# Mutating a nanobody against a DUF2703 protein

The target is a DUF2703 domain-containing protein from a Chloroflexota bacterium. The site addressed here is built largely from loops, with contributions from helix and strand, and it mixes charged side chains, exposed backbone and nonpolar surface.

Target sequence: MPKIEFLYFADCPSHDRALALLRQALTEEGLNPAAVTIIEIKTEAEAEEYQFYGSPTIRVNGLDIAPLPPDISEPGLSCRGYQKADGRISPLPPLELMVQALRKANAVQ

Starting nanobody (VHH) sequence: QVQLVESGGGLVQAGGSLRLSCAASGRTIAIYTFGWFRQAPGKERESVAAIEWDTGRTHYADSVKGRFTISRDNSKNTVYLQMNSLKPEDTAVYYCAAARVGYRRLGSRRTYWGQGTQVTVSS

Here is the predicted structure of the unmutated complex.
């Protein structure tokens, strides 16, 4: 069972949908959808401590599922964008990206 | 990163209508919350309405509920403020705003602002 962390900032509106997708990805991969460490980032100091580059952030075994967008230069309390397969930017991490990260973690073991 | 250009302001009689437009540019507008603020002479800038681009969820100041409608057009990257039943107290400079936060923090340090458009409501 890989270590799954879900970090979010409550002011950004996408985190509930993103967490639901993450639990769906876990279920599809035969993993326990409840086995997610959920961390709310509330302050700029916490964002720096957790190296939080925007909401949501998803880590599998400590590794971010996506490269950081080039327009974000420092940790902070902000909403994060994810690049989709068609090149457009969404506040919602793609399900395919989550599944790919989970499969990579399982292949190591 | 986001540039905002307002248009549609002008002079209108009380009870009339105006529609403001805010054209946004940039690749990342989907992760922004957009809104309209206004500032009357001698008063603090105040929030009027906001829209989360991705979800389309809207928020309004109590003073404009039922009279103003905020909307967006995905194909034109444009936010609108439809202002109906205008009152003299709606007279202000109206500013388009955008930030990578939820509506409660729109207007904070990381907010991009347009240059403003004057709305004048005569009796």
């Amino acid at each position: 069972m890989p270590k799954i962390e879900f970090l979010y900032f409550a002011d950004c509106p996408s985190h509930d949908r993103a967490l639901a997708l993450l639990r769906q990805a876990l279920t599809e991969e035969g993993l326990n959808p409840a086995a997610v460490t959920i961390i709310e980032i509330k302050t700029e100091a916490e964002a720096e401590e957790y190296q939080f580059y925007g909401s949501p952030t998803i880590r599998v075994n400590g590794l971010d599922i996506a490269p950081l967008p080039p327009d974000i230069s420092e940790p902070g309390l902000s909403c994060r964008g994810y690049q989709k397969a068609d090149g457009r930017i969404s506040p919602l991490p793609p399900l395919e990206l989550m599944v790919q990260a989970l499969r990579k973690a399982n292949a190591v073991q | 990163q986001v540039q905002l250009v307002e248009s549609g302001g002008g002079l209108v009689q009380a009870g009339g209508s105006l529609r403001l437009s805010c054209a946004a540019s940039g690749r990342t507008i989907a992760i922004y919350t957009f809104g309209w603020f206004r500032q009357a002479p001698g008063k603090e800038r105040e929030s009027v309405a906001a829209i989360e681009w991705d979800t389309g969820r809207t928020h309004y100041a109590d003073s404009v509920k039922g009279r103003f409608t905020i909307s967006r057009d995905n194909s034109k990257n444009t936010v609108y403020l439809q202002m109906n039943s205008l009152k003299p107290e709606d007279t202000a400079v109206y500013y388009c705003a955008a930030a990578r936060v939820g509506y409660r923090r729109l207007g904070s340090r990381r907010t991009y602002w347009g240059q403003g458009t004057q709305v004048t409501v005569s009796s």

All structures and binding effects here are model predictions, and experiments might show something different. Residues are numbered sequentially along each chain, without an antibody numbering scheme.

The starting nanobody uses all three of its binding loops. In CDR1, Thr28 rests against target Ile89, and Ile31 against target Arg80, Gly81 and Pro91. In CDR2, Glu52 lies on target Pro13, while Asp54 meets target Pro91 and forms a salt bridge with target Arg17. In CDR3, Arg100 engages target Asp71 and Cys79, and Gly102 and Arg105 converge on target Asp11. Each variant is made from, and compared with, the current lead, meaning the best design so far.

## CDR3 and the target surface around Asp11

The first variant puts valine in place of Ala30 and lysine in place of Gly102, and it is predicted to be strongly deleterious. Ala30 only grazes target Ile89 and Pro91, whereas Gly102 hydrogen-bonds through its backbone to target Asp11. With both mutations, the nanobody can no longer be placed reliably on the target. Glycine lets backbones approach closely, so lysine may simply not fit, although the pair does not isolate that effect. The starting design remains the current lead.

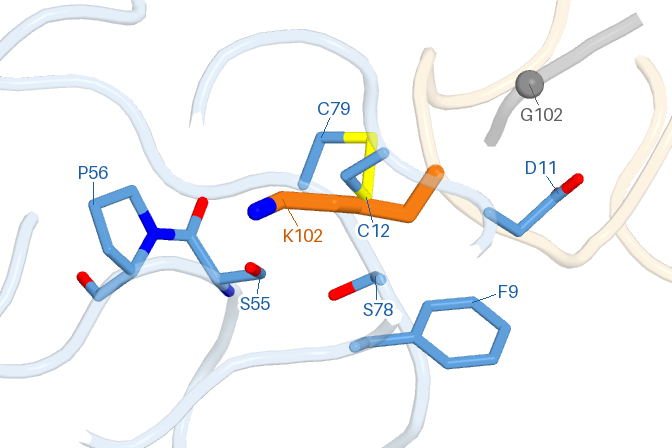
Lysine (orange) in place of Gly102 (gray), laid onto the earlier design's pose, with target residues including Phe9, Asp11, Cys12 and Cys79 in blue. Each close-up shows one of several predicted models, with close polar atoms joined by dashes; a bond that most other predictions lack is treated as absent in the text.

With serine in place of Arg105 and tyrosine in place of Arg110, the predicted effect is strongly negative. Arg105 lies against target Phe9 and Asp11 and forms a salt bridge with the latter, while Arg110 skims target Glu44, Glu74 and Leu77. The variant has no dependable binding arrangement. Serine is probably too short to cover the same surface, but the new tyrosine could also be responsible.

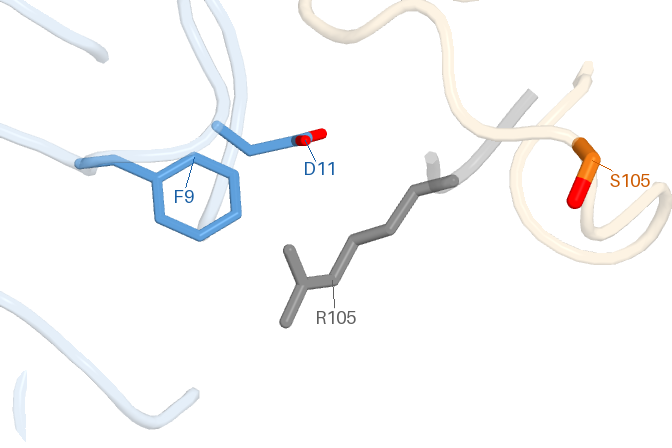
Serine in place of Arg105, laid onto the earlier design's pose beside target Phe9 and Asp11.

Serines in place of both Val101 and Gly102 are predicted to be deleterious. Val101 makes faint contact with target Asp11, Leu77 and Cys79, right beside the backbone hydrogen bonds of Gly102. The mutated complex is too uncertain for its contacts to be read. Added hydroxyl groups might disturb this close approach at either position, and neither serine is kept.

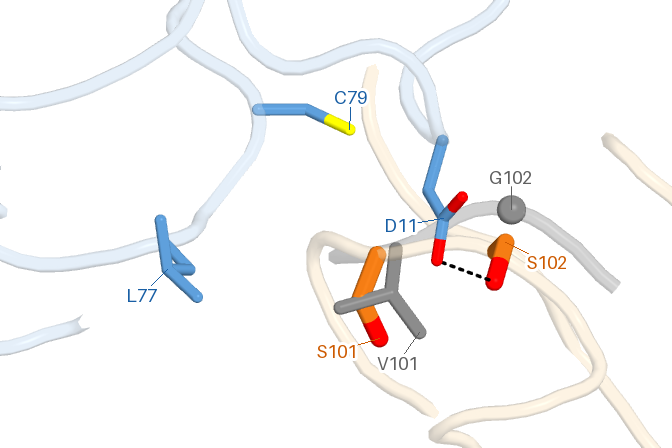
Serines in place of Val101 and Gly102, with target Asp11, Leu77 and Cys79.

## CDR1 near target Ile89

Valine in place of Ile29 has a negative predicted effect. Ile29 makes no consistent contact with the target, yet shortening it by one carbon leaves the binding mode uncertain. Interface contacts do not explain this; the isoleucine may help support the shape of CDR1.

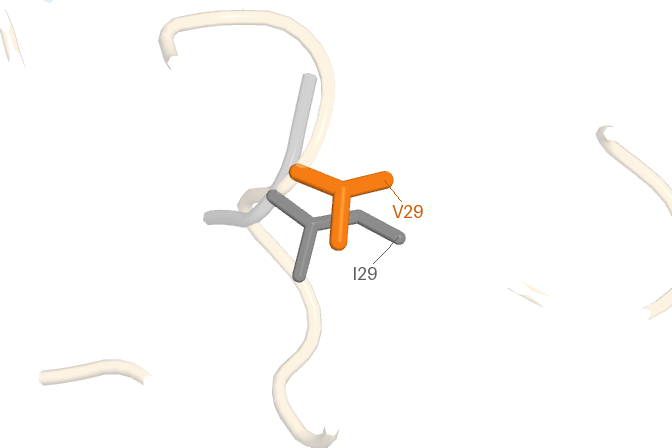
Valine in place of Ile29, with no target residue near enough to be drawn.

A variant with asparagine in place of Thr28 and phenylalanine in place of Tyr103 is predicted to be deleterious. Thr28 sits against target Ile89 and Tyr103 brushes target Asp11, but no reliable complex emerges once they change. Asparagine lacks threonine's methyl group and may be a poorer partner for isoleucine, though the two mutations cannot be separated. The current lead is still the starting design.

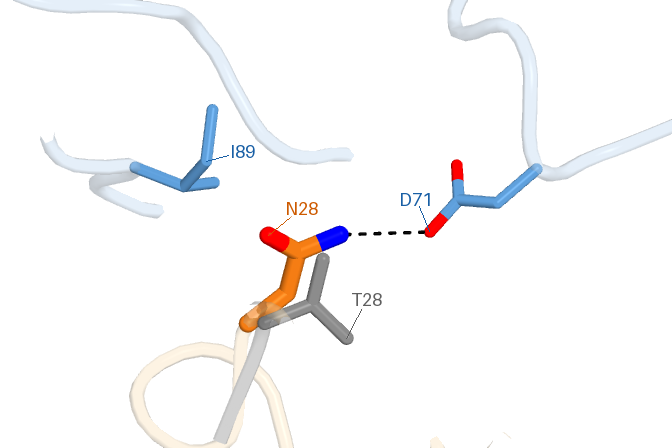
Asparagine in place of Thr28, with target Asp71 and Ile89.

## CDR3 beside target Phe9

Tyrosine in place of Arg105, together with alanine in place of Arg110, is predicted to be beneficial. Tyr105 keeps the packing against target Phe9 and Asp11. The salt bridge is gone, and the backbone of Tyr105 now hydrogen-bonds to that aspartate. Ala110 gives up the marginal contacts of the arginine. Elsewhere, binder Arg109 gains a hydrogen bond to the backbone of target Leu77, and binder Ile31 loses its packing with target Arg80.

An aromatic ring is a plausible neighbor for phenylalanine, and the salt bridge appears dispensable here, but neither mutation can take the credit alone. Both are carried forward in the new current lead.

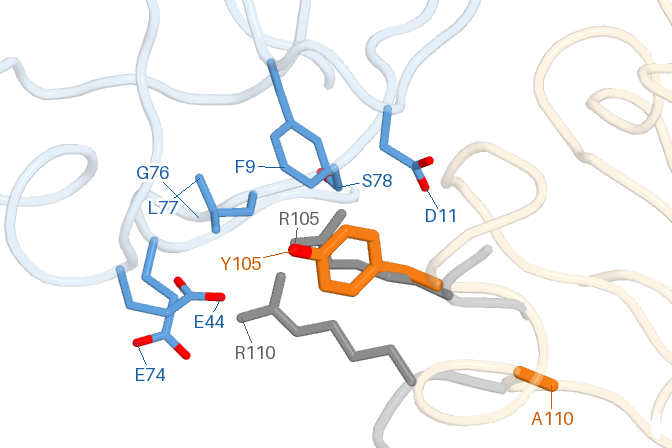
Tyrosine in place of Arg105 and alanine in place of Arg110, with target residues including Phe9, Asp11, Glu44, Glu74 and Leu77.

## The target prolines, Pro13 and Pro91

For leucine in place of Glu52, the predicted effect is large and negative. Glu52 rests on target Pro13, which might seem to invite a nonpolar residue, yet the leucine variant finds no well-defined position. That contact alone does not account for the result. The glutamate's charge or unbranched stem may matter to the local structure.

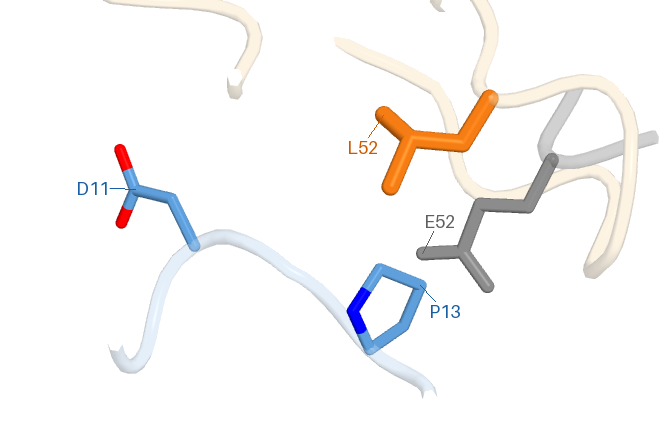
Leucine in place of Glu52, with target Asp11 and Pro13.

Isoleucine in place of Ala30 is predicted to be beneficial. Where alanine only just reaches target Ile89 and Pro91, isoleucine packs against both, and binder Ile31 recovers its contact with target Arg80. The larger aliphatic side chain probably fills space over this nonpolar patch and shields it from water. Ile30 joins Tyr105 and Ala110 in the current lead.

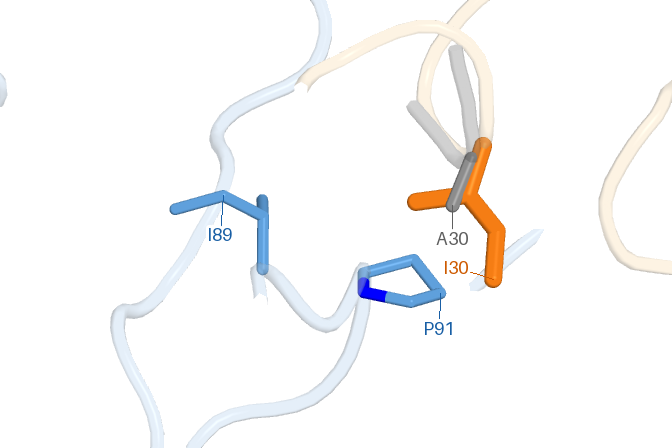
Isoleucine in place of Ala30, with target Ile89 and Pro91.

## The target loop around Leu77, and the CDR2 contacts

Histidine in place of Val101 has a strongly negative predicted effect. In the current lead, the valine sits lightly between target Phe9, Asp11 and Cys12 and the target stretch from Leu77 to Cys79. Histidine gains a hydrogen bond to the backbone of target Leu77 and presses against target Ser78. However, binder Gly102 and Arg104 lose their backbone hydrogen bonds to target Asp11. The larger ring seems to displace CDR3, showing how new contacts at one residue can come at its neighbors' expense.

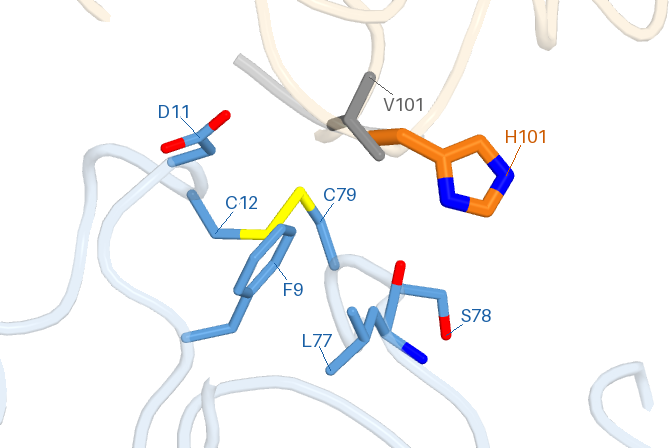
Histidine in place of Val101, with target Phe9, Asp11, Cys12, Leu77, Ser78 and Cys79.

Combining leucine in place of Thr55 with phenylalanine in place of Arg109 is predicted to be highly deleterious. Thr55 has only glancing contact with target Pro13 and Arg17. Arg109 forms a salt bridge with target Glu44 and hydrogen-bonds to the backbone of target Leu77. The variant cannot be docked with confidence. A phenylalanine side chain can supply neither polar interaction, which is a likely cause, though a cost from Leu55 cannot be excluded.

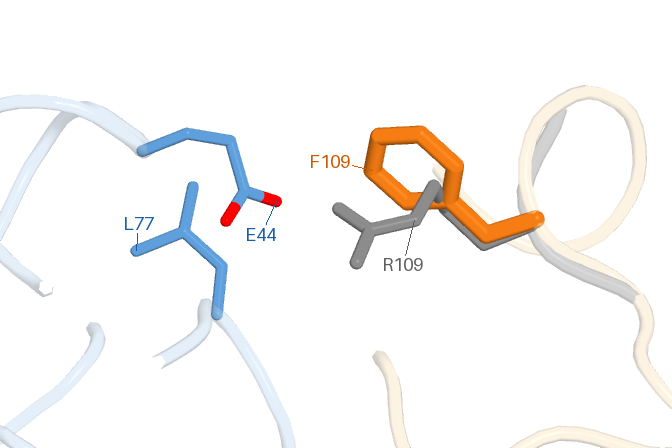
Phenylalanine in place of Arg109, laid onto the earlier design's pose beside target Glu44 and Leu77.

The predicted effect of tyrosine in place of Arg100 is strongly negative. Arg100 pairs with the charge of target Asp71, lies along target Ile72 and hydrogen-bonds to the backbone of target Cys79. With tyrosine, the complex becomes ill-defined. A rigid, neutral ring presumably cannot reproduce arginine's combination of reach, positive charge and hydrogen-bond donors.

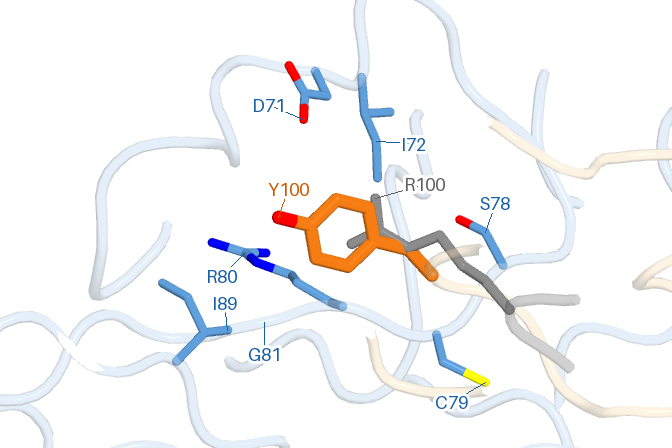
Tyrosine in place of Arg100, with target residues including Asp71, Ile72 and Cys79.

Tyrosine in place of Glu52 is predicted to be strongly deleterious. Aromatic rings often stack well on proline, but here the glutamate's contact with target Pro13 gives way to an unreliable binding mode. Leucine and tyrosine both remove the charge and add nonpolar bulk, and either change could be the problem. The current lead keeps Glu52, along with Thr55, Arg100, Val101 and Arg109.

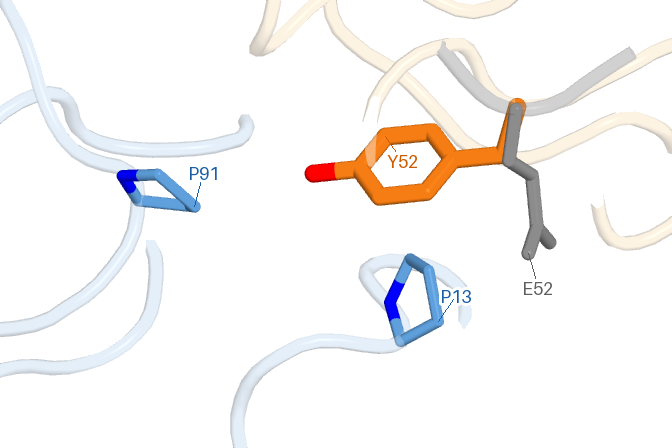
Tyrosine in place of Glu52, with target Pro13 and Pro91.

## The middle of CDR3

With leucine in place of Tyr103, the predicted effect is positive. Both residues make only slight contact with target Asp11, so the contacts offer no explanation. Leucine may better suit the conformation that CDR3 adopts on the target. This variant becomes the current lead.

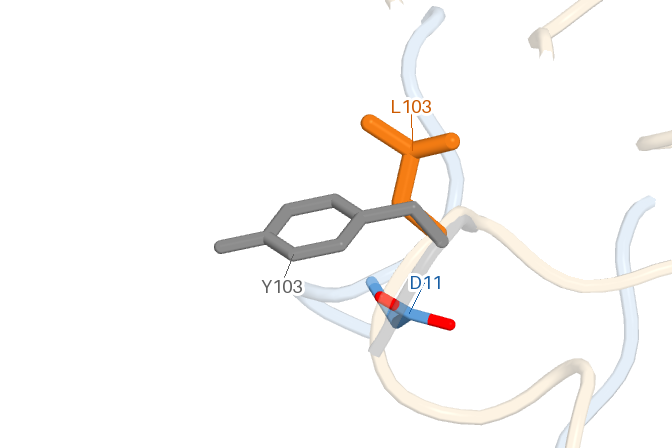
Leucine in place of Tyr103, with target Asp11.

Glutamine in place of Tyr105 is predicted to be deleterious. Like tyrosine, it lies against target Phe9 and Asp11 and hydrogen-bonds to the aspartate through its backbone. Since the partners are unchanged, the difference may lie in the quality of packing, with a broad ring covering the phenylalanine better than a flexible polar side chain. Tyr105 is retained.

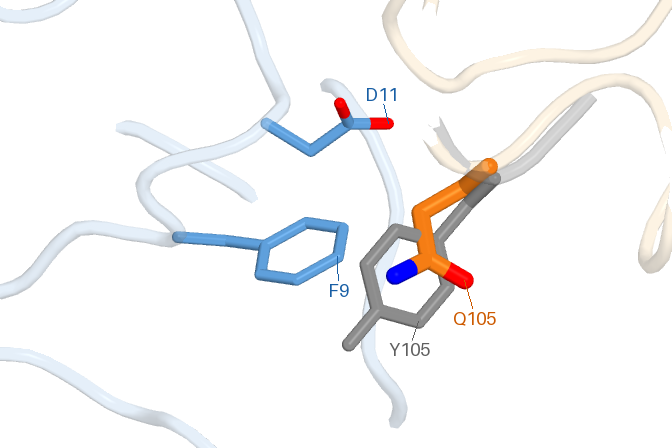
Glutamine in place of Tyr105, with target Phe9 and Asp11.

## CDR1 along target Gly87 to Pro91

Putting tyrosine in place of Ile30 has a large negative predicted effect. The close packing with target Ile89 and Pro91 dwindles to a light touch, and binder Ile31 again loses its contact with target Arg80. Taken with the alanine comparison, this suggests a limit on size or shape: alanine underfills the space, while tyrosine cannot settle into it.

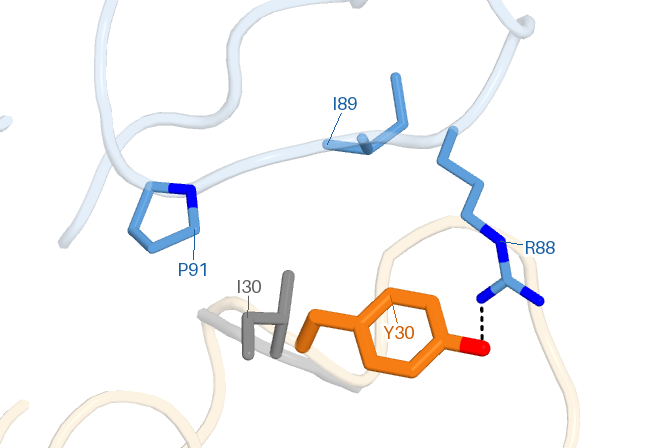
Tyrosine in place of Ile30, with target Arg88, Ile89 and Pro91.

Tyrosine in place of Arg27 is predicted to be highly deleterious. In the current lead, Arg27 hydrogen-bonds to the backbone of target Gly87 and rests against target Ile89; the variant's position on the target is uncertain. Arginine probably suits this spot because it offers both a long nonpolar stem and a hydrogen-bonding tip. The current lead keeps Arg27 and Ile30.

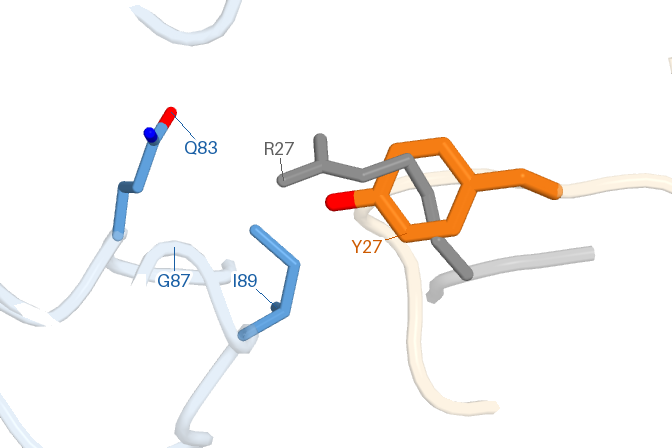
Tyrosine in place of Arg27, laid onto the earlier design's pose beside target Gln83, Gly87 and Ile89.

## The CDR3 backbone at target Asp11

For serine in place of Gly102, made on its own, the predicted effect is strongly negative. The glycine's backbone hydrogen-bonds to target Asp11, including its main chain, and with serine no trustworthy complex remains. Every variant that replaces this glycine fares worse, and this one isolates the position. Even a small side chain may crowd the target or disfavor the required backbone geometry.

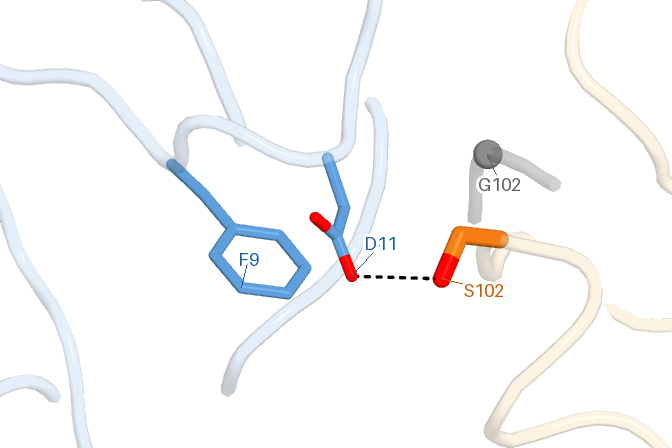
Serine in place of Gly102, with target Phe9 and Asp11.

## The interface as a whole

The best design overall carries isoleucine in place of Ala30, leucine in place of Tyr103, tyrosine in place of Arg105 and alanine in place of Arg110. Relative to the start, their combined predicted effect is strongly positive, and the interface is modelled with confidence.

Final nanobody sequence: QVQLVESGGGLVQAGGSLRLSCAASGRTIIIYTFGWFRQAPGKERESVAAIEWDTGRTHYADSVKGRFTISRDNSKNTVYLQMNSLKPEDTAVYYCAAARVGLRYLGSRATYWGQGTQVTVSS

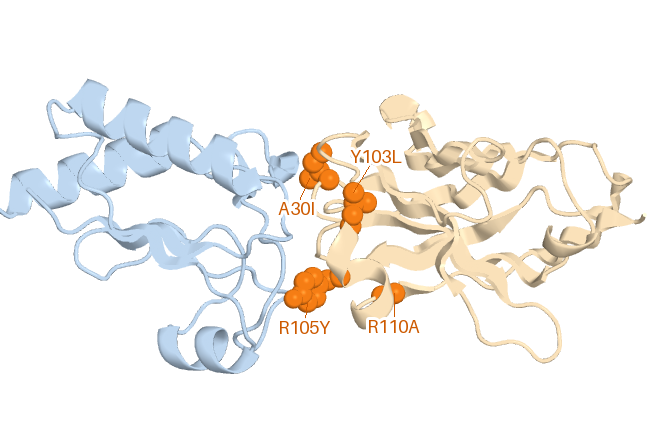
The final complex, with the target in pale blue, the nanobody in pale orange and the side chains that differ from the start as orange spheres.

The predictions favor a binder whose CDR3 backbone hydrogen-bonds to target Asp11 through positions 102, 104 and 105. That arrangement does best with a compact valine at 101, glycine at 102, leucine at 103 and an aromatic tyrosine at 105 beside target Phe9. Arginines at 100 and 109 complement target Asp71 and Glu44, while position 110 can be small.

On the nonpolar patch of target Ile89 and Pro91, the predictions favor a medium-sized aliphatic residue at binder position 30, flanked by Arg27, Thr28, Ile29 and Ile31. In CDR2, the favored design keeps Glu52 and Thr55 against target Pro13, with Asp54 opposite target Arg17. The predictions argue against adding a side chain at 102, placing bulky rings at 30 or 101, substituting large uncharged residues at 52, or trading the hydrogen-bonding arginines at 27 and 100, and possibly 109, for aromatics.